# A nanobody against a bacterial glyoxalase-like domain protein

The surface this nanobody covered on its target, a bacterial glyoxalase-like domain protein, was built mostly from loops, with a few strands beside them. It mixed aromatic and aliphatic side chains with acidic residues, arginines and exposed backbone.

Target sequence: MTTAQKHKVLGLGGVFIRAHNPAALAAWYREHLGFEVQDFGGSFGAIFPFAERETGYQLWTAFPADTPYLGGAAQAQMLNFRVADLDGLLAQLRAAGVSVEEDIERSEYGAFGWCRDGEGNRVELWQPPTE

Starting nanobody: QVQLVETGGGLVQAGGSLRLSCAASGNVSSIKIVGWYRQAPGKQRELVAAIYSDGVPDYADSVQGRFTISRDNAKNAVYLQMNSLTPEDTAVYFCNADMGRGMFYTADDQYWGQGTQVTVSS

Predicted complex (target, then binder):
Amino acid sequence: MTTAQKHKVLGLGGVFIRAHNPAALAAWYREHLGFEVQDFGGSFGAIFPFAERETGYQLWTAFPADTPYLGGAAQAQMLNFRVADLDGLLAQLRAAGVSVEEDIERSEYGAFGWCRDGEGNRVELWQPPTE
Amino acid sequence: QVQLVETGGGLVQAGGSLRLSCAASGNVSSIKIVGWYRQAPGKQRELVAAIYSDGVPDYADSVQGRFTISRDNAKNAVYLQMNSLTPEDTAVYFCNADMGRGMFYTADDQYWGQGTQVTVSS
Repeated sequence: MTTAQKHKVLGLGGVFIRAHNPAALAAWYREHLGFEVQDFGGSFGAIFPFAERETGYQLWTAFPADTPYLGGAAQAQMLNFRVADLDGLLAQLRAAGVSVEEDIERSEYGAFGWCRDGEGNRVELWQPPTE
Repeated sequence: QVQLVETGGGLVQAGGSLRLSCAASGNVSSIKIVGWYRQAPGKQRELVAAIYSDGVPDYADSVQGRFTISRDNAKNAVYLQMNSLTPEDTAVYFCNADMGRGMFYTADDQYWGQGTQVTVSS
């Protein structure tokens, strides 16, 4: 391999989190966010295949260390999940007793809502803008 | 436009208590997160406590169990009850309203009060 060509990343490949109870947390994501959960032999996760003609973007952002935006002091990052119908999903979450923040933010970047997962982590749900 | 006014600071002996108040006016319905920050002389400002629109609070490790954040929607006010104070809690305390507009940090989404001095004598 020549060192003259600078190599780069292509984007996010996956996200891996610590959980107090991985099986229970994964079951929460299956029930409430529709994850197709698999047991990987001691860890639990879901694979989201790319669509053949998927467009749009992924985002990586570094926030100041003292931001409350990412949840709580114990939460080093906040996961953002793409959703097709934010209003519908939030209504479903509220009906299931999930803690859902009242304010939806709408802008040129789409629609955003927030909930707490089964271990109290703040999660951002994002409906990207349509063309 | 949001305006924030802090009150309740003062001088107190170690082990004592104070209650800070943050009154919000202007476009208060757009506030997503209200936080209390503090800044001691020669130190960086740090987040002490925050409260989210679903009522969930969060606290810095250094104040967990001693401080309680709460809100009163009828008065558009947020409170910080500070118990078991030590000299290390001496700082200017600032209220912050975060408009939380999504995935990007921007300083334009934040509004600050003028601050209130808390001094804890040993």

Numbering runs sequentially along each chain and follows no antibody scheme. All structures and binding outcomes were computed, and none was checked by experiment.

At the start, the binder's CDR1 lay against target P68, Y69 and E105, while its framework met target D66 and P68. CDR2 stretched from the target's P68–A73 loop to E101, R116 and R122, and CDR3 covered target L59, F63, Y109, F112 and W126. Each design was made from the best one so far, the template, and compared with it.

## 1. D54S

D54S improved predicted binding. In CDR2, the aspartate had hydrogen-bonded to target S99 but sat close to the like charge of target E101. Serine gave up the bond and still rested against E101, so relief of repulsion was the likely benefit. Nearby, binder D58 gained a salt bridge to target R116 and moved its backbone hydrogen bond from A73 to G72. This design became the template.

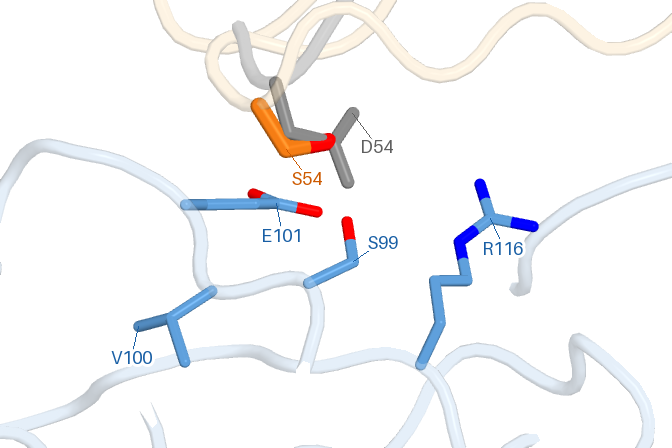
D54S near target S99, E101 and R116, with the old side chain in gray, the new one in orange and target residues in blue. Only one of the repeated predictions is pictured each time, with dashes for its possible hydrogen bonds; only those that persist from model to model count as bonds in the text.

## 2. Y52N

The Y52N variant was expected to bind far more weakly than the template. This CDR2 tyrosine had hydrogen-bonded to the backbone of target P68 and G71, and also leaned on E101, R116 and R122. With asparagine, no reliable binding pose emerged. A short amide probably could neither span that site nor replace the ring's broad surface.

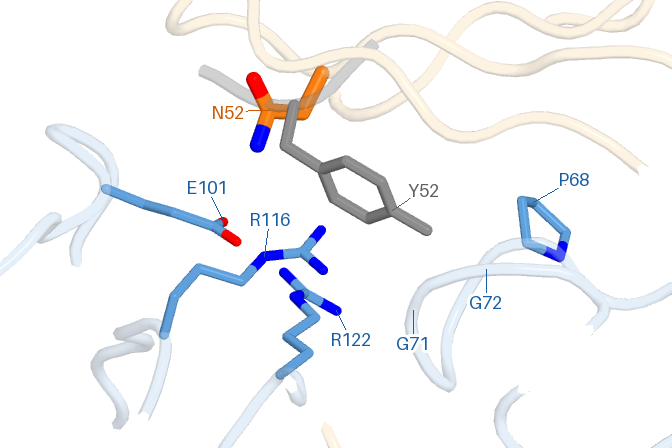
Y52N with target P68, G71, E101, R116 and R122.

## 3. I33V

With I33V, the modelled complex was less stable. The CDR1 isoleucine had touched target P68 and Y69, whereas valine, one carbon smaller, reached only P68. Binder S53 also lost its hydrogen bond to the backbone of target E102. The extra carbon apparently helped fill the space against this loop.

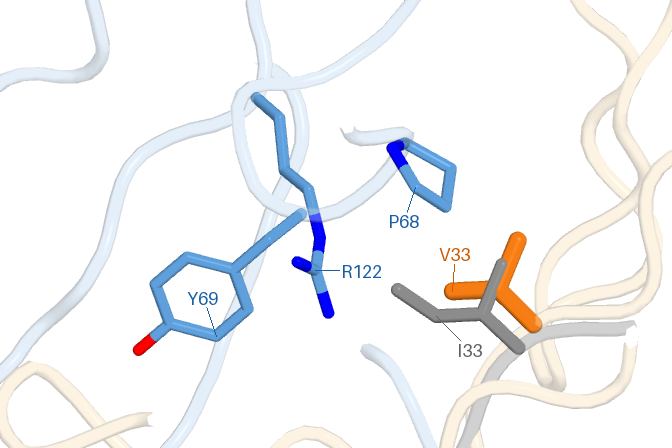
I33V beside target P68, Y69 and R122.

## 4. I33G

When I33G was made, predicted binding fell sharply, and the complex could not be modelled with confidence. Glycine removed the side chain that had met target P68 and Y69, and may also have loosened CDR1. Together with the valine result, this suggested a need for hydrophobic bulk here.

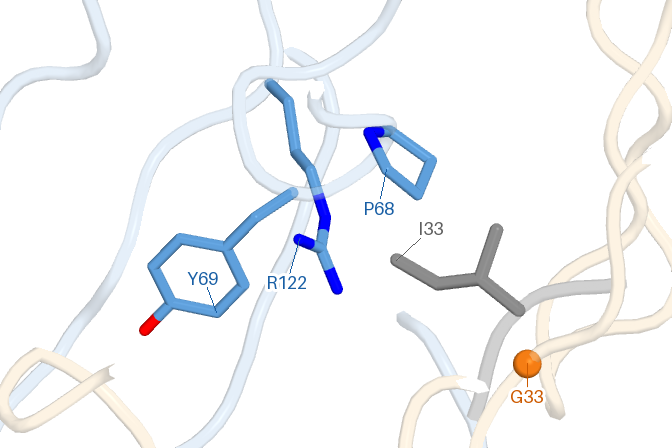
I33G beside target P68, Y69 and R122.

## 5. S54T

The S54T variant bound worse in the prediction. Threonine lay against target E101 as serine had, but neighbouring binder V56 lost touch with target R116. The added methyl branch may have nudged CDR2 out of place, so being neutral did not seem to be enough.

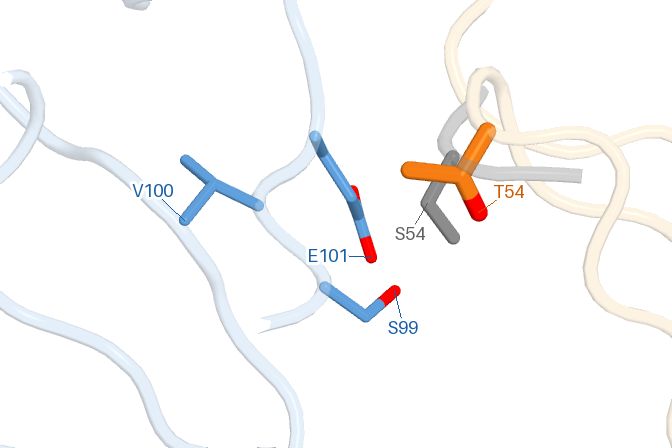
S54T near target S99, V100 and E101.

## 6. Y52F and S54Y

Y52F with S54Y greatly weakened predicted binding and left no trustworthy pose. Phenylalanine kept the ring at binder position 52 but lacked the hydroxyl available for bonding to target backbone. Tyrosine at 54 put a large ring where serine had fitted against target E101. Either change could have been responsible.

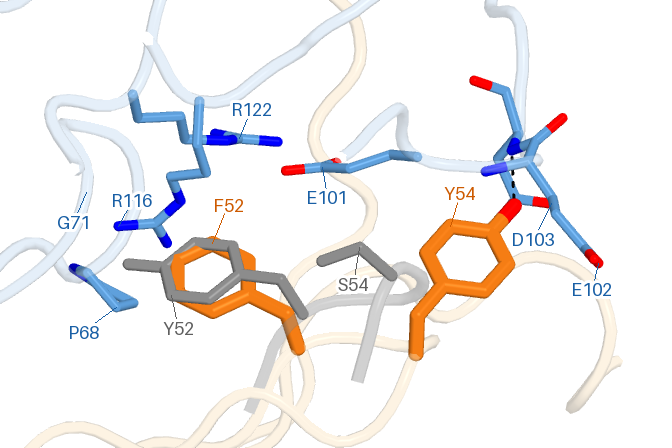
Y52F and S54Y with target P68, G71, E101, R116 and R122.

## 7. R101V and F104L

The variant with R101V and F104L, both in CDR3, was expected to bind more weakly than the template. Valine kept the arginine's contact with target E105 and added W114. Leucine held only target Y109, where phenylalanine had also reached Y57 and L59. Binder M103 picked up Y109 but lost its backbone hydrogen bond to target Y69. Reduced aromatic coverage and the lost positive charge were both plausible costs.

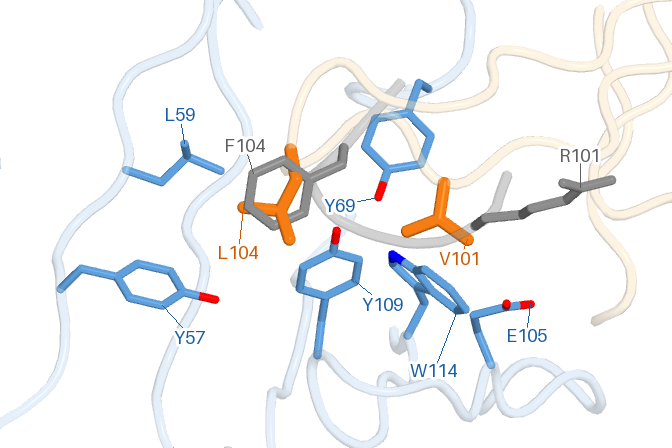
R101V and F104L among target Y57, L59, E105, Y109 and W114.

## 8. Y52I and M103Q

With Y52I and M103Q, the complex was predicted to be much less stable, and no convincing arrangement was found. Isoleucine lacked the tyrosine's reach and hydroxyl. In CDR3, glutamine brought a polar amide to where methionine had lain against hydrophobic target L59, F112 and W126. Since a mutation at 52 had already been very costly alone, this said little about glutamine.

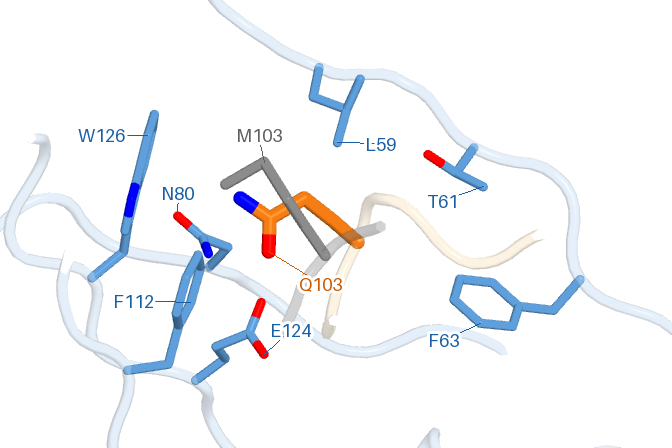
M103Q near target L59, F112 and W126.

## 9. Y52Q and S54M

Making Y52Q and S54M together sent predicted binding steeply down, with no dependable pose to inspect. Glutamine offered hydrogen bonding but no ring to lay against target P68 and the arginines, while methionine may have crowded target E101. Their effects could not be separated.

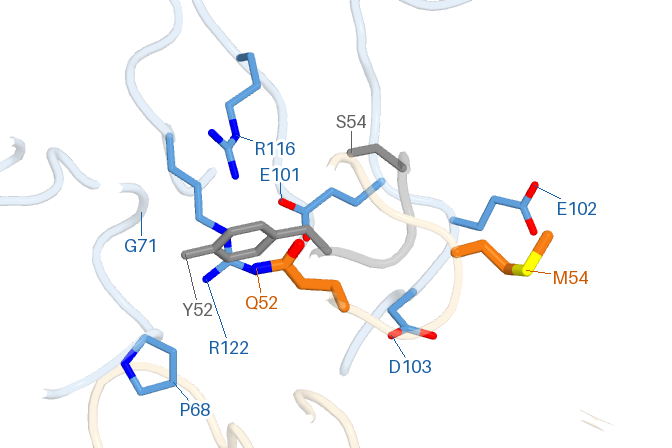
Y52Q and S54M with target P68, E101, R116 and R122.

## 10. M103P

The M103P variant bound the target better in the model. Proline kept target L59 and F112 and added T61 and F63, giving up W126 and the backbone hydrogen bond to Y69. Binder F104 gained target F112, and binder Y105 moved from target F63 to Y109. The compact, nonpolar ring may have steadied CDR3 in a shape suited to this hydrophobic patch. The template now carried D54S and M103P.

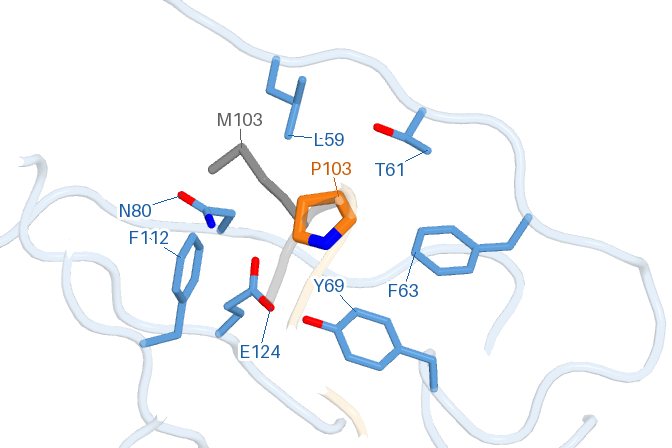
M103P among target L59, T61, F63, Y69 and F112.

## 11. S53Y and D98V

S53Y with D98V severely weakened predicted binding, and the binder could not be placed reliably. In CDR2, S53 had hydrogen-bonded to the backbone of target E102, an approach that tyrosine might be too bulky to make. In CDR3, D98 had only grazed target P68, though it could have supported the loop's shape. Neither mutation was tested alone.

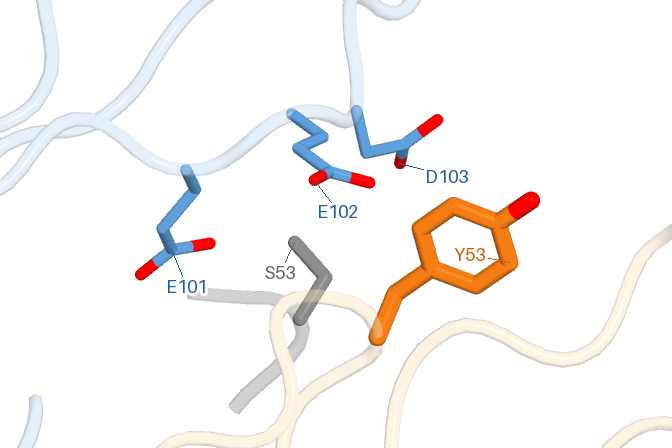
S53Y beside target E101, E102 and D103.

## 12. Y52R and D58Y

The Y52R and D58Y variant was expected to bind far more weakly than the template, and it yielded no credible pose. Arginine placed a positive charge near target R116 and R122, while tyrosine at 58 in CDR2 removed the acid that had paired with R116. Repulsion or crowding could have added to the cost of losing Y52.

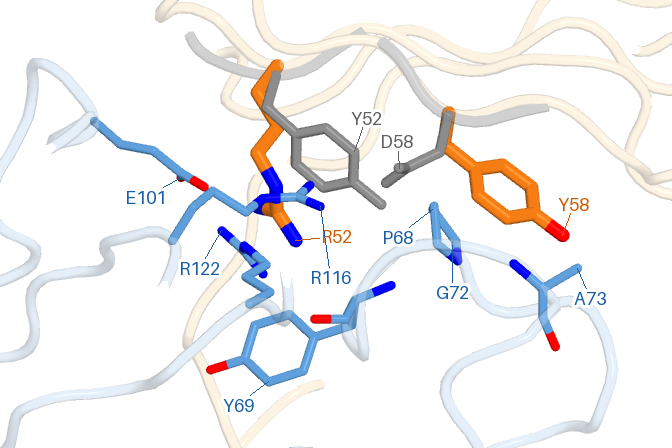
Y52R and D58Y, with the variant laid onto the earlier design's pose, near target P68, G72, R116 and R122.

## 13. R101H and P103G

With R101H and P103G, the computed complex was less stable. Histidine stayed against target E105 and hydrogen-bonded to it. Glycine made a backbone hydrogen bond to target T61, but proline's packing on L59, T61, F63 and F112 was gone. Binder G102 gained a backbone bond to target Y69, while framework R45 lost its salt bridge to target D66. The new hydrogen bonds apparently did not make up for the losses.

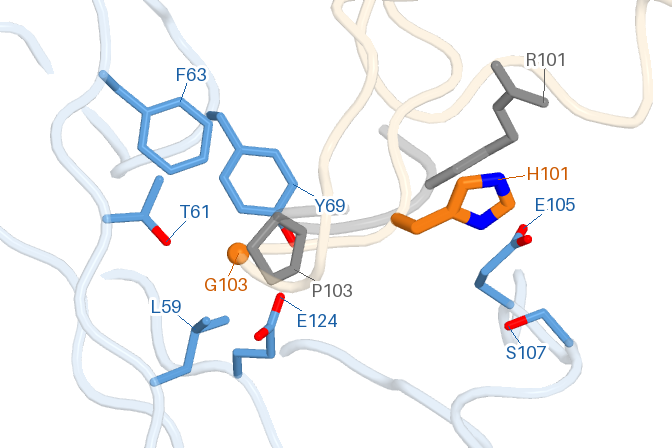
P103G and R101H near target L59, T61, F63 and E105.

## 14. D58V and Y105K

When D58V and Y105K were introduced, predicted binding went down. Valine still touched target G72 but could keep neither the hydrogen bond to its backbone nor the R116 salt bridge. In CDR3, lysine only brushed target Y109, whereas tyrosine had rested on both S107 and Y109. Binder R45 also lost target D66, and binder P103 lost T61 and F63. The cost could not be assigned to either mutation.

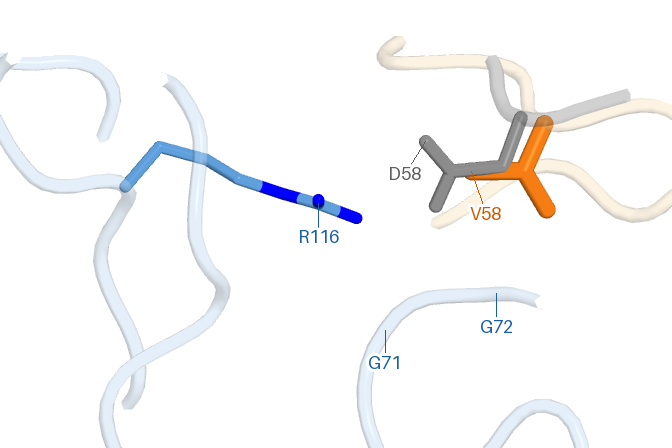
D58V beside target G71, G72 and R116.

## 15. R101F

The R101F variant was predicted to bind worse. Phenylalanine kept target E105 and also reached S107, F112 and W114, but binder P103 drew away from target T61 and F63. The wider contact did not explain the outcome. Arginine's charge may have suited this acidic edge better, even without a salt bridge.

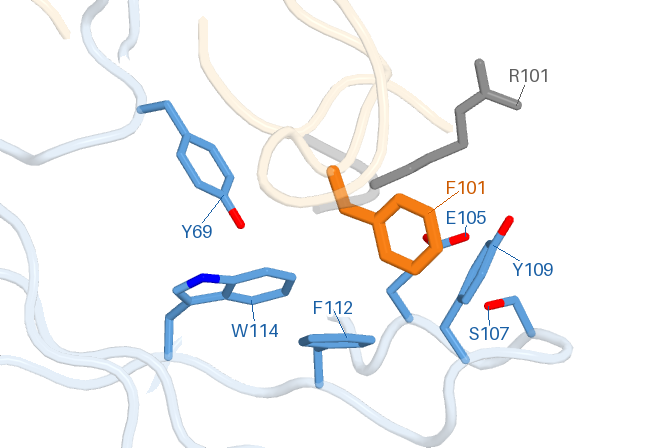
R101F among target E105, S107, F112 and W114.

## 16. D58G and Y59I

D58G with Y59I, both in CDR2, improved predicted binding. Glycine gave up the aspartate's hydrogen bond and R116 salt bridge, and only skimmed target G71 and G72. Isoleucine lightly touched target A74, where tyrosine had made no lasting contact. Framework L47 gained target G72 and A73, binder Y52 switched its hydrogen bond from G71 to G72, and binder P103 lost T61 and F63. Removing a side chain may have let the target loop settle closer, though neither mutation could be credited alone. Both were kept.

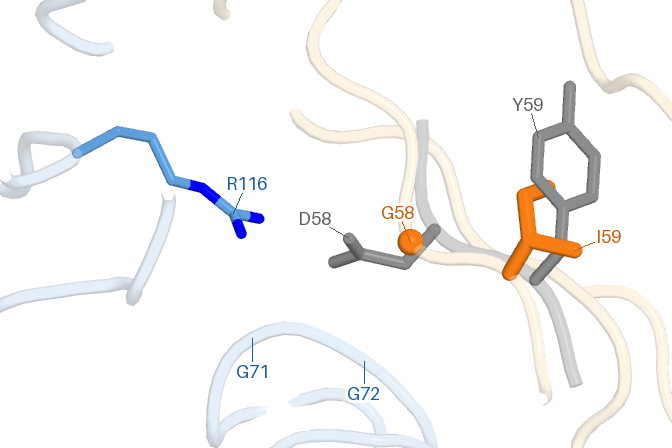
D58G and Y59I near target G71, G72 and R116.

## What the predictions favor

The best design carried D54S, D58G, Y59I and M103P. Its predicted binding was far better than that of the start, with moderate confidence in the interface.

Final nanobody: QVQLVETGGGLVQAGGSLRLSCAASGNVSSIKIVGWYRQAPGKQRELVAAIYSSGVPGIADSVQGRFTISRDNAKNAVYLQMNSLTPEDTAVYFCNADMGRGPFYTADDQYWGQGTQVTVSS

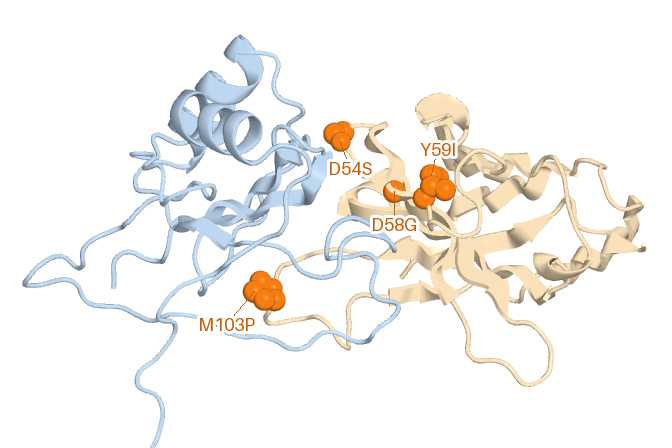
The final complex, with the target in pale blue, the binder in pale orange and the side chains that differ from the start as orange spheres.

Around target P68, the predictions favored tyrosine at binder position 52, bonding to loop backbone and reaching R116 and R122, along with a hydrophobe as large as isoleucine at 33. Every design lacking Y52 did much worse, although only asparagine was tested alone. Beside target E101, position 54 did best with small, neutral serine. Glycine at 58 with isoleucine at 59 suited the G72–A74 stretch, even without the R116 salt bridge.

On the hydrophobic patch at target L59, Y109 and F112, the favored CDR3 had proline at 103, with phenylalanine retained at 104 and arginine at 101 facing target E105. Binder K32 paired with E105 too, and framework Y37 and R45 held target D66, though these positions were never varied.

The changes to avoid, by these predictions, were replacing Y52, shrinking I33, putting an acid or a branched side chain at 54, and trading R101 for a hydrophobic ring simply to touch more of the target.